Scientist: The target is a putative transcriptional regulator from Pseudomonadota, or possibly one domain of it. The site combines loops near its N-terminus with neighbouring helices, and an 81-residue minibinder meets it through its second and third helices.

The target sequence is: MINYQNLKNFDAAEYLETKEDVLLFLNEAFSSRDTDHIVSAVESVLRSKPVRAMQGSGGNLKNVEQTFGEDRKPTLQTLICIAEALNSQLGLFPTDCTGAIS

The starting binder is: SEMLRELLKFVEDVGKEVGNLERKNVIQILLRAFIFAPLVNGDPQLKYRMKALVKAYEDGDQKEAAKQVREFIKLIKRKLN

A model of the two together, with the target as the first chain:
Amino acid sequence: MINYQNLKNFDAAEYLETKEDVLLFLNEAFSSRDTDHIVSAVESVLRSKPVRAMQGSGGNLKNVEQTFGEDRKPTLQTLICIAEALNSQLGLFPTDCTGAIS
Amino acid sequence: SEMLRELLKFVEDVGKEVGNLERKNVIQILLRAFIFAPLVNGDPQLKYRMKALVKAYEDGDQKEAAKQVREFIKLIKRKLN
């Protein structure tokens, strides 16, 4: 029988194995247009294996928590630091209009 | 229960795509599933089914993914009654 008592919470971070996974996940979250969802996705990324490896001693994100704002939430500076650690940069991309523009 | 109906639609939609196990598709499914994390983490049965479904996709196990979709749908429907 299934033992529900020892289940860790469902956390997307557990499934992000590579830096490419992290980039794909973040970019999909940005397209959601939901600020709370985007913040939660960034928090998940910070718990992921590749990003946790950068937060260790000597890592590019060793002090990433210093970029958090009120309520210990990630900020734009947090995103900039994550992007730089992933050899990436933030950008704006036009949305495609699927079908005819109404 | 509105969130439960949305979860049901999500699981049904994922079931239609069980044959597409490319990494980009798995990550897109993962992000969509993550929207439901507060709901499923508040219910041990829903939590188990979500974790089992996502693991089947991550493992590339199409038969297991189809099984987990069916079991998840059954569970959600029981909770909607």
């Amino acid at each position: 029988m299934i033992n529900y008592q020892n289940l860790k919470n469902f956390d997307a971070a557990e499934y992000l194995e590579t830096k490419e996974d992290v980039l794909l996940f973040l970019n999909e979250a940005f397209s959601s247009r939901d600020t709370d969802h985007i913040v939660s996705a960034v928090e998940s990324v910070l718990r992921s294996k590749p990003v946790r490896a950068m937060q260790g001693s000597g890592g590019n994100l060793k002090n990433v928590e210093q970029t958090f704002g009120e309520d210990r939430k990630p900020t734009l500076q947090t995103l900039i630091c994550i992007a730089e650690a992933l050899n990436s940069q933030l950008g704006l991309f036009p949305t495609d209009c699927t079908g005819a523009i109404s | 229960s509105e969130m439960l109906r949305e979860l049901l639609k999500f699981v049904e939609d994922v079931g239609k795509e069980v044959g597409n196990l490319e990494r980009k598709n798995v990550i897109q499914i993962l992000l969509r599933a993550f929207i439901f994390a507060p709901l499923v983490n508040g219910d041990p049965q829903l939590k188990y089914r979500m974790k089992a479904l996502v693991k089947a996709y991550e493992d590339g196990d199409q038969k297991e993914a189809a099984k987990q979709v069916r079991e998840f749908i059954k569970l959600i429907k029981r909770k909607l009654n």

Colleague: All the structures and binding outcomes here are computed, with no experiment behind them. Each variant is compared with the baseline, the best design so far.

Scientist: How does Ala33Leu in the binder affect the thermodynamic favourability of binding?

Colleague: It is predicted to be essentially unaffected. Alanine in helix 2 rests against target Phe10. Leucine only grazes that ring, and binder Val40 loses contact with it, so the extra bulk adds no packing. The baseline stays.

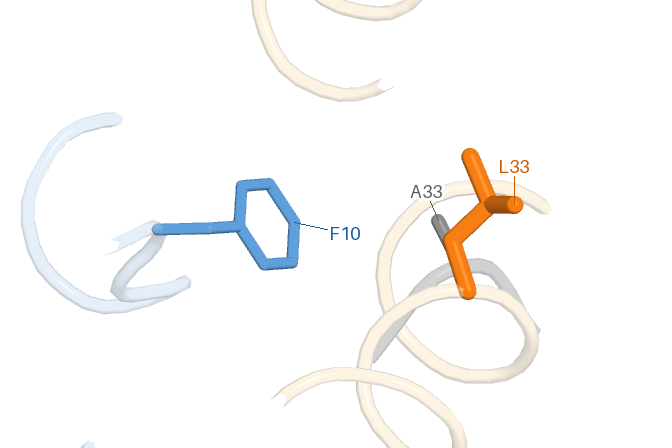
Ala33Leu beside target Phe10, with the old side chain gray, the new one orange and target residues blue. Each close-up shows one of several predicted models, with close polar atoms joined by dashes; the discussion ignores those that don't recur across predictions.

Scientist: Is the Ile35Lys variant a stronger binder?

Colleague: Yes, it is predicted to be far stronger, and becomes the baseline. Isoleucine in helix 2 packs against target His37, which lysine only brushes. However, binder Leu31 gains a backbone hydrogen bond to His37, and binder Phe34 reaches target Ser44. Perhaps replacing the branched side chain lets the helix settle better.

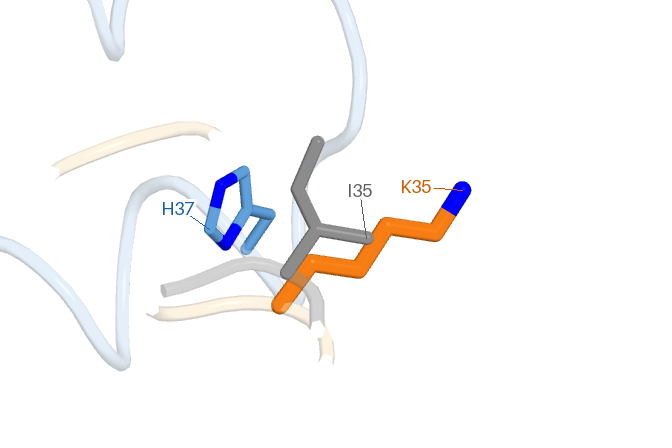
Ile35Lys beside target His37.

Scientist: What does Lys51Leu do to affinity?

Colleague: It lowers predicted affinity, so lysine stays. From helix 3, lysine hydrogen-bonds to the target's Lys8 backbone, touches Phe10 and forms a salt bridge with Glu14. Leucine offers only nonpolar contact with target Leu7 and Phe10, while binder Leu30 loses much of its packing. The missing polar links probably contribute.

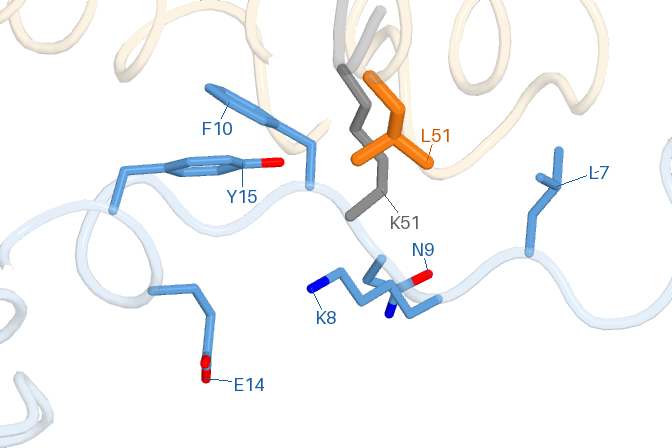
Lys51Leu with target Leu7, Lys8, Phe10 and Glu14.

Scientist: Is Tyr57Leu/Glu58Phe likely to gain or lose affinity?

Colleague: It is expected to gain, and both substitutions carry forward. In helix 3, Glu58 sits near the like-charged target Glu17, whereas phenylalanine lies against target Tyr15. Binder Phe34 and Ala37 also pick up target Ala41 and Phe10, respectively. Neither residue at 57 makes lasting target contact, but the paired substitutions cannot be credited separately.

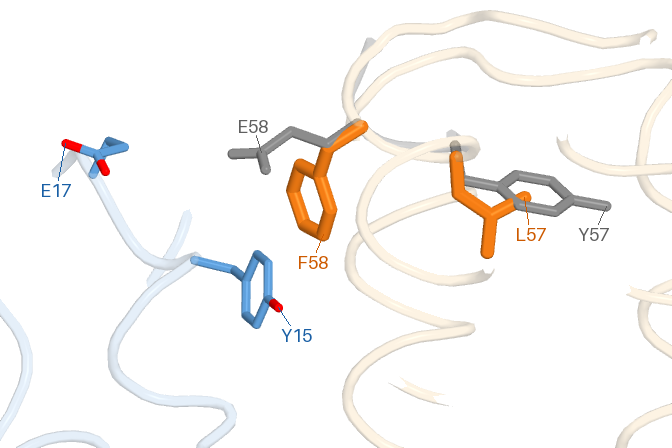
Tyr57Leu/Glu58Phe with target Tyr15 and Glu17.

Scientist: Does binding suffer with Ile27Ala?

Colleague: Yes, predicted binding suffers badly, so isoleucine stays. From helix 2 it spans target Asp21, Leu24 and Phe25. Alanine reaches only Leu24, probably leaving a hydrophobic patch poorly covered.

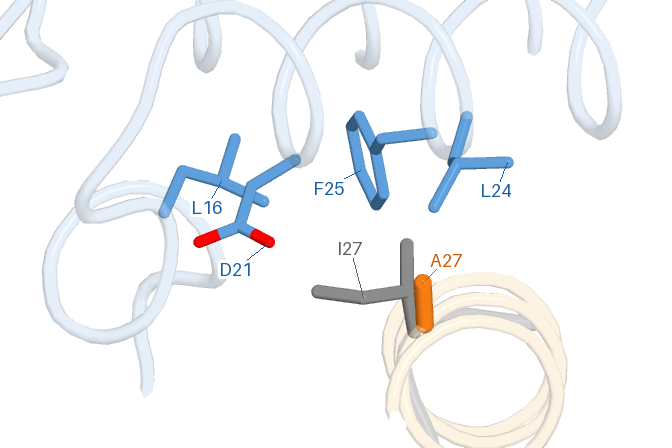
Ile27Ala with target Asp21, Leu24 and Phe25.

Scientist: How does Tyr48Gly affect the favourability of binding?

Colleague: It is about the same in the predictions, and the baseline stands. Tyrosine in helix 3 covers target Ile2, Tyr4 and Leu7, while glycine scarcely reaches Leu7. That packing apparently contributes little.

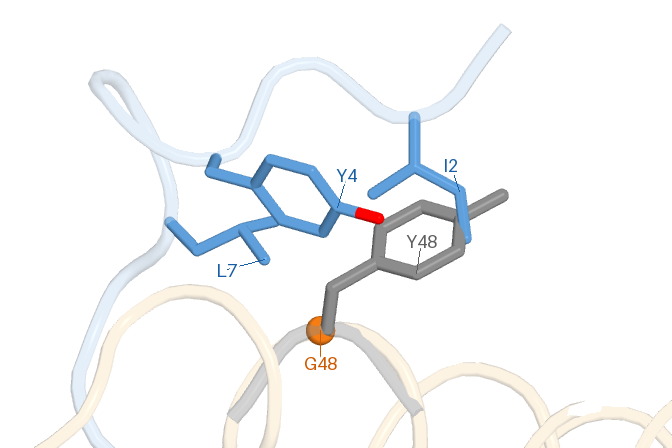
Tyr48Gly with target Ile2, Tyr4 and Leu7.

Scientist: Does Ile27His make a stronger binder?

Colleague: No, it is predicted to be weaker and is set aside. Histidine still touches target Asp21 and Leu24 and adds a hydrogen bond to Asp21, but loses Phe25, as alanine does. This suggests that nonpolar contact with that ring matters more than the new bond.

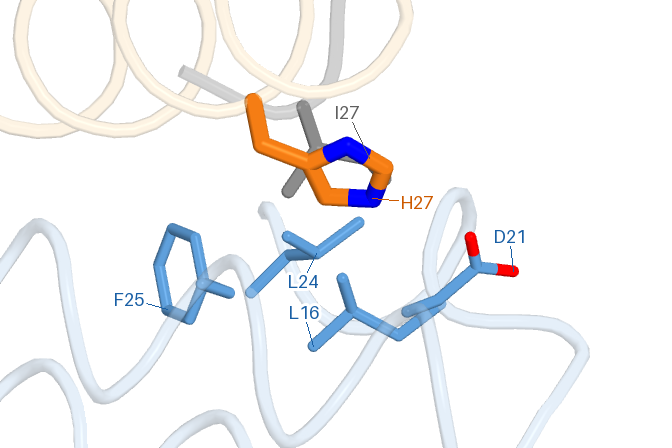
Ile27His with target Asp21, Leu24 and Phe25.

Scientist: What happens to affinity with Leu30Arg?

Colleague: Computed affinity falls sharply, so leucine stays. It projects from helix 2 into a cluster of target Phe10, Ala12, Tyr15, Leu16 and Phe25. Arginine keeps only Tyr15, hydrogen-bonding to its backbone, and the binder's backbone bond to target His37 disappears. A charged group seems poorly suited to this greasy cluster.

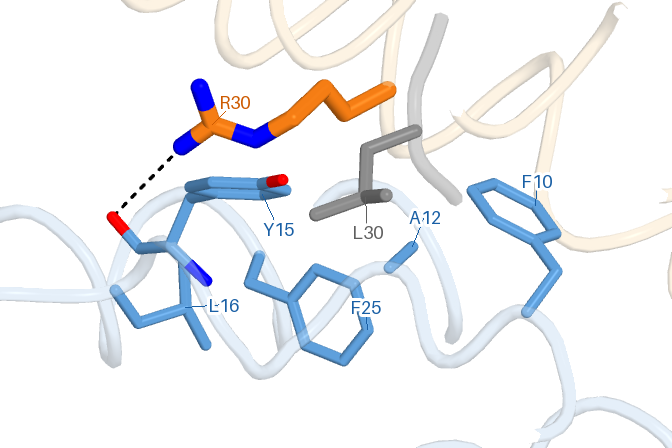
Leu30Arg with target Phe10, Ala12, Tyr15, Leu16 and Phe25.

Scientist: Should we expect a gain or a loss from Lys47Asp?

Colleague: A loss of affinity is predicted, so the baseline stands. Lysine in helix 3 runs along target Leu7, Lys8 and Asn9, hydrogen-bonding to Asn9 and the Leu7 backbone. Aspartate bonds to the target's Phe10 backbone instead, and binder Pro44 and Gln45 lose target Tyr4. The short acidic group may shift how this loop sits.

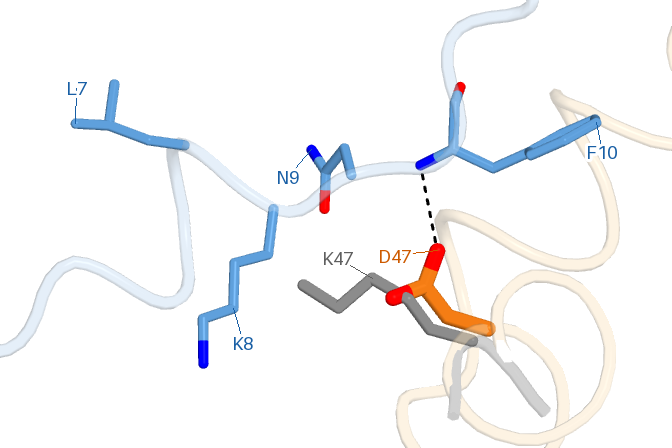
Lys47Asp with target Leu7, Lys8, Asn9 and Phe10.

Scientist: Does binding suffer with Leu31Ala?

Colleague: No, predicted binding improves, making this the baseline. Leucine in helix 2 touches target Phe25, Glu28, Ala29 and His37. Alanine keeps Phe25, Glu28 and the backbone bond to His37. Meanwhile binder Arg32, Phe34 and Lys35 gain contact with target Glu28, Asp11 and His37, respectively. A smaller residue may let its neighbours approach.

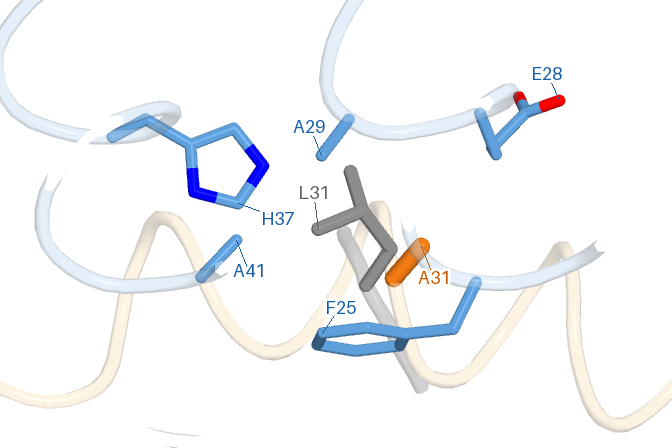
Leu31Ala with target Phe25, Glu28, Ala29 and His37.

Scientist: Does Ala33Phe make binding more or less favourable?

Colleague: Neither, by prediction, so alanine stays. Both side chains touch target Phe10, and as with leucine, a larger group brings no evident benefit.

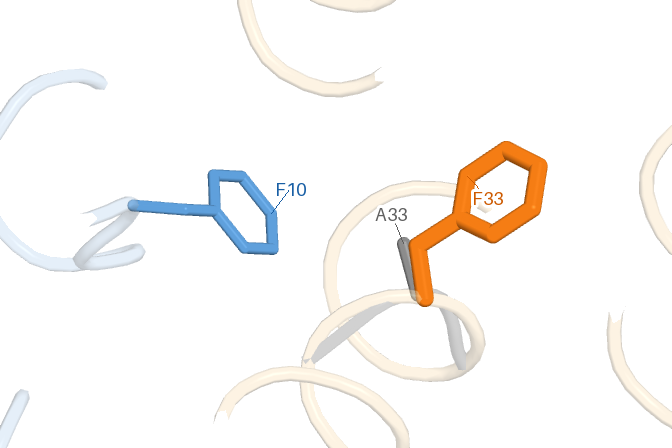
Ala33Phe beside target Phe10.

Scientist: Is the Gln45Met/Phe58Asp variant a stronger binder?

Colleague: No, it is predicted to bind about as well and is not kept. In helix 3, position 45 still touches target Tyr4, and 58 still touches target Tyr15. Tolerating aspartate here casts doubt on charge removal or the aromatic ring as the reason for the Tyr57Leu/Glu58Phe gain, though methionine could mask a cost.

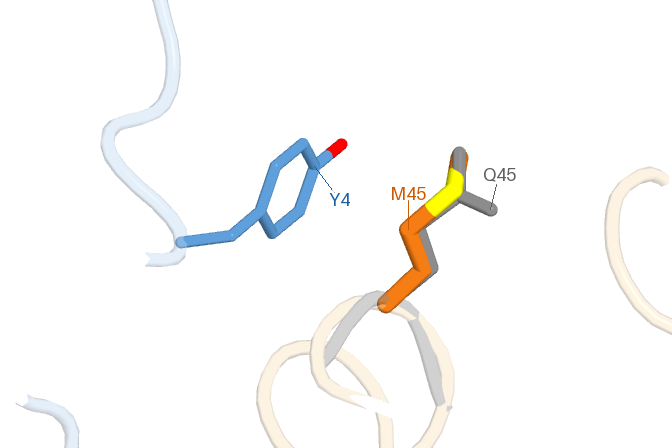
Gln45Met beside target Tyr4.

Scientist: What does Phe34Asp do to affinity?

Colleague: Nothing meaningful; modelled affinity holds, as does the baseline. Phenylalanine in helix 2 contacts target Asp11, Ala12, Phe25, His37, Ser40, Ala41 and Ser44. Aspartate keeps Ala12 and Phe25 and hydrogen-bonds to both serines and the Ala41 backbone, while binder Lys35 forms a salt bridge with the target's own Asp34. Polar bonds plausibly offset the lost packing.

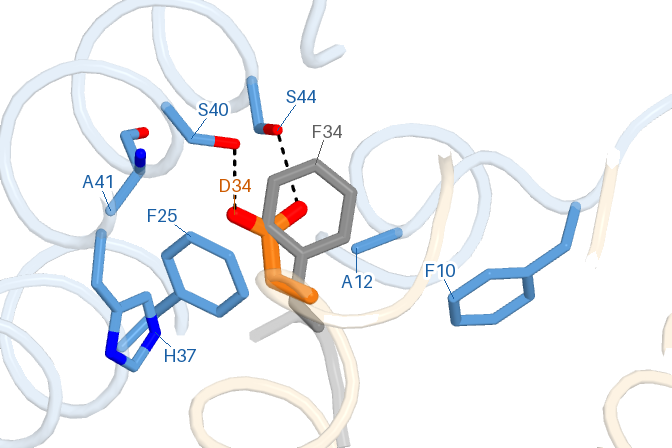
Phe34Asp with target Ala12, Phe25, Ser40, Ala41 and Ser44.

Scientist: Is Lys47Val likely to gain or lose affinity?

Colleague: Likely neither, the predictions say, so lysine stays. Valine touches target Leu7 but lacks lysine's hydrogen bonds to that residue and Asn9. Binder Lys51 gains a bond to the target's Asn9 backbone, which may compensate, although some contacts elsewhere are lost.

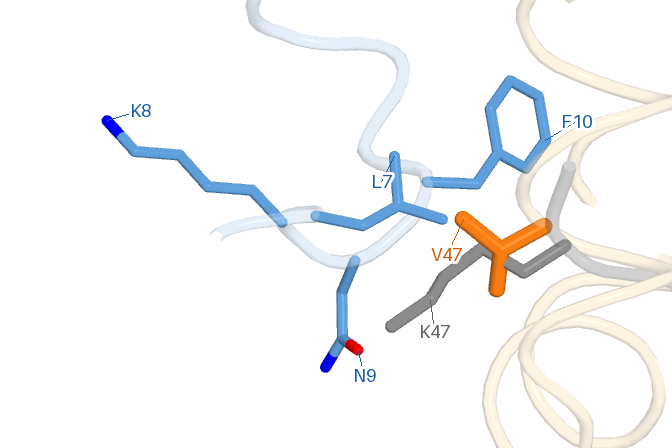
Lys47Val with target Leu7, Lys8, Asn9 and Phe10.

Scientist: Does binding suffer with Gln28Arg?

Colleague: No, it is expected to hold steady, and the baseline is unchanged. Either residue in helix 2 leans against target Glu28. Despite its opposite charge, arginine shows no salt bridge there.

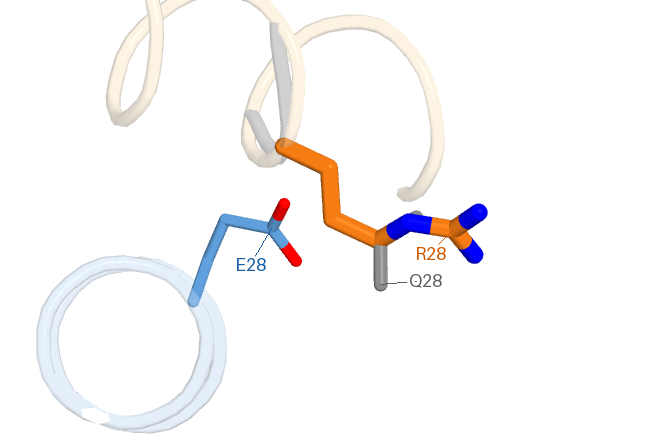
Gln28Arg beside target Glu28.

Scientist: How does Lys47Thr/Val54Leu affect the favourability of binding?

Colleague: It is computed to be much the same, so neither is kept. Threonine, like valine at 47, retains only target Leu7, and binder Lys51 again bonds to the target's Asn9 backbone. Further along helix 3, Leu54 touches target Phe10 and Tyr15 just as Val54 does.

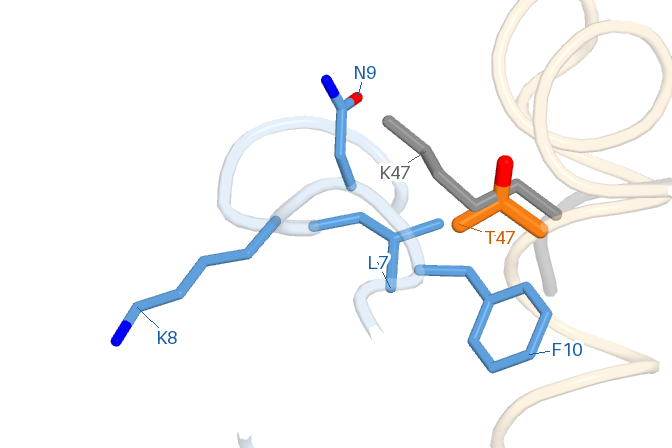
Lys47Thr with target Leu7, Lys8, Asn9 and Phe10.

Scientist: Does Tyr48Ala make a stronger binder?

Colleague: No, predicted binding is similar, and tyrosine stays. Alanine keeps target Tyr4 but gives up Ile2 and Leu7. Together with glycine, it suggests that the ring at 48 is dispensable.

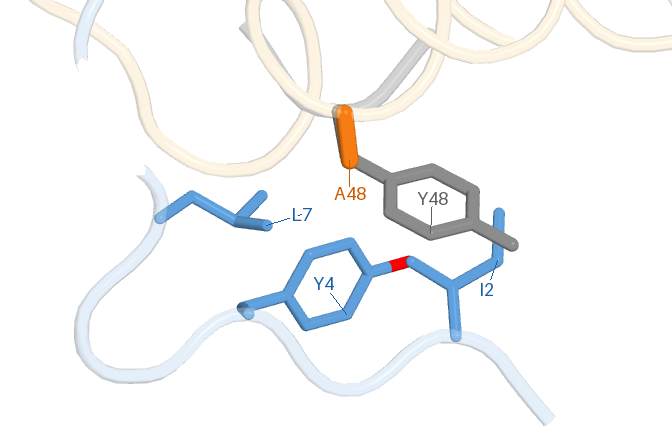
Tyr48Ala with target Ile2, Tyr4 and Leu7.

Scientist: What does Ala31Arg do to affinity?

Colleague: It lowers predicted affinity, so alanine stays. Arginine adds packing against target Ala29 and His37 and bonds to the Glu28 backbone. But the backbone bond to His37 goes, and binder Arg23, Lys24 and Arg32 lose interactions with target Tyr15, Leu24 and Glu28, respectively. As with leucine, bulk here seems to cost the neighbours.

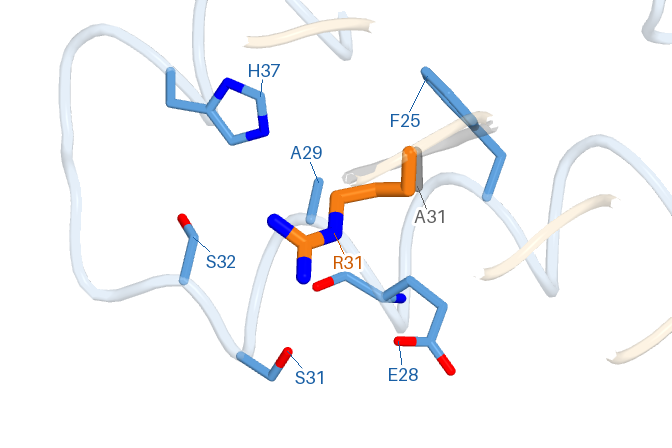
Ala31Arg with target Phe25, Glu28, Ala29 and His37.

Scientist: Should we expect a gain or a loss from Phe34Glu?

Colleague: Probably neither; predicted affinity holds, and phenylalanine stays. Glutamate packs less widely, keeping target Ala12, Phe25 and Ser40, but hydrogen-bonds to Ser40 and Ser44. Binder Lys35 again pairs with target Asp34, suggesting the same trade that aspartate makes.

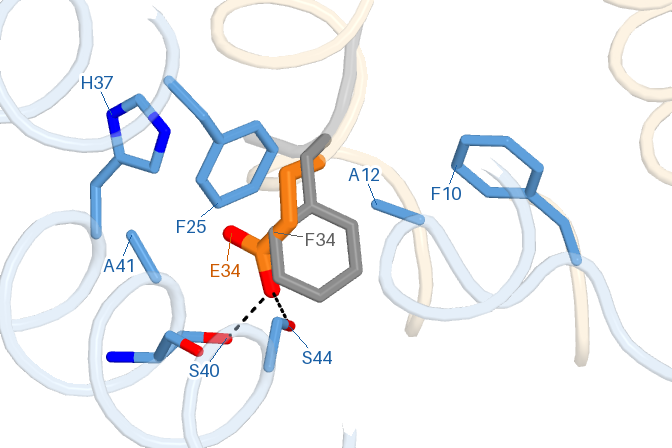
Phe34Glu with target Ala12, Phe25, Ser40 and Ser44.

Scientist: Which design ranks best overall?

Colleague: The one carrying Leu31Ala/Ile35Lys/Tyr57Leu/Glu58Phe. It is predicted to bind far better than the start, with a confidently modelled interface.

Its sequence is: SEMLRELLKFVEDVGKEVGNLERKNVIQILARAFKFAPLVNGDPQLKYRMKALVKALFDGDQKEAAKQVREFIKLIKRKLN

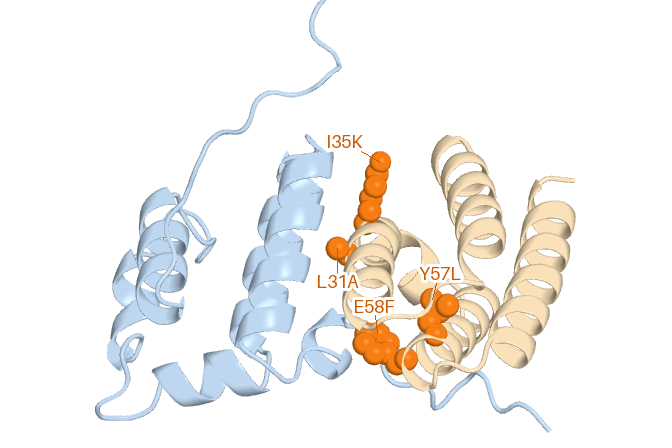
The final complex, with the target pale blue, the binder pale orange and side chains that differ from the start as orange spheres.

Scientist: So what does this target want from a binder?

Colleague: The predictions favour aliphatic side chains at the heart of helix 2: Ile27 against target Leu24 and Phe25, and Leu30 among target Phe10, Ala12, Tyr15 and Phe25. Nearby, they prefer a small residue at binder position 31 and lysine over isoleucine at 35. On helix 3 they favour Lys51, with its polar links to target Lys8 and Glu14, and Leu57 with Phe58, though the reason for that pair's benefit is unclear.

Binder position 34 accepts either an aromatic ring or an acid that bonds to the target's serines, and 28, 33 and 48 tolerate the substitutions tried. The predictions argue against alanine or histidine at 27, arginine at 30, bulk at 31, aspartate at 47 and leucine at 51.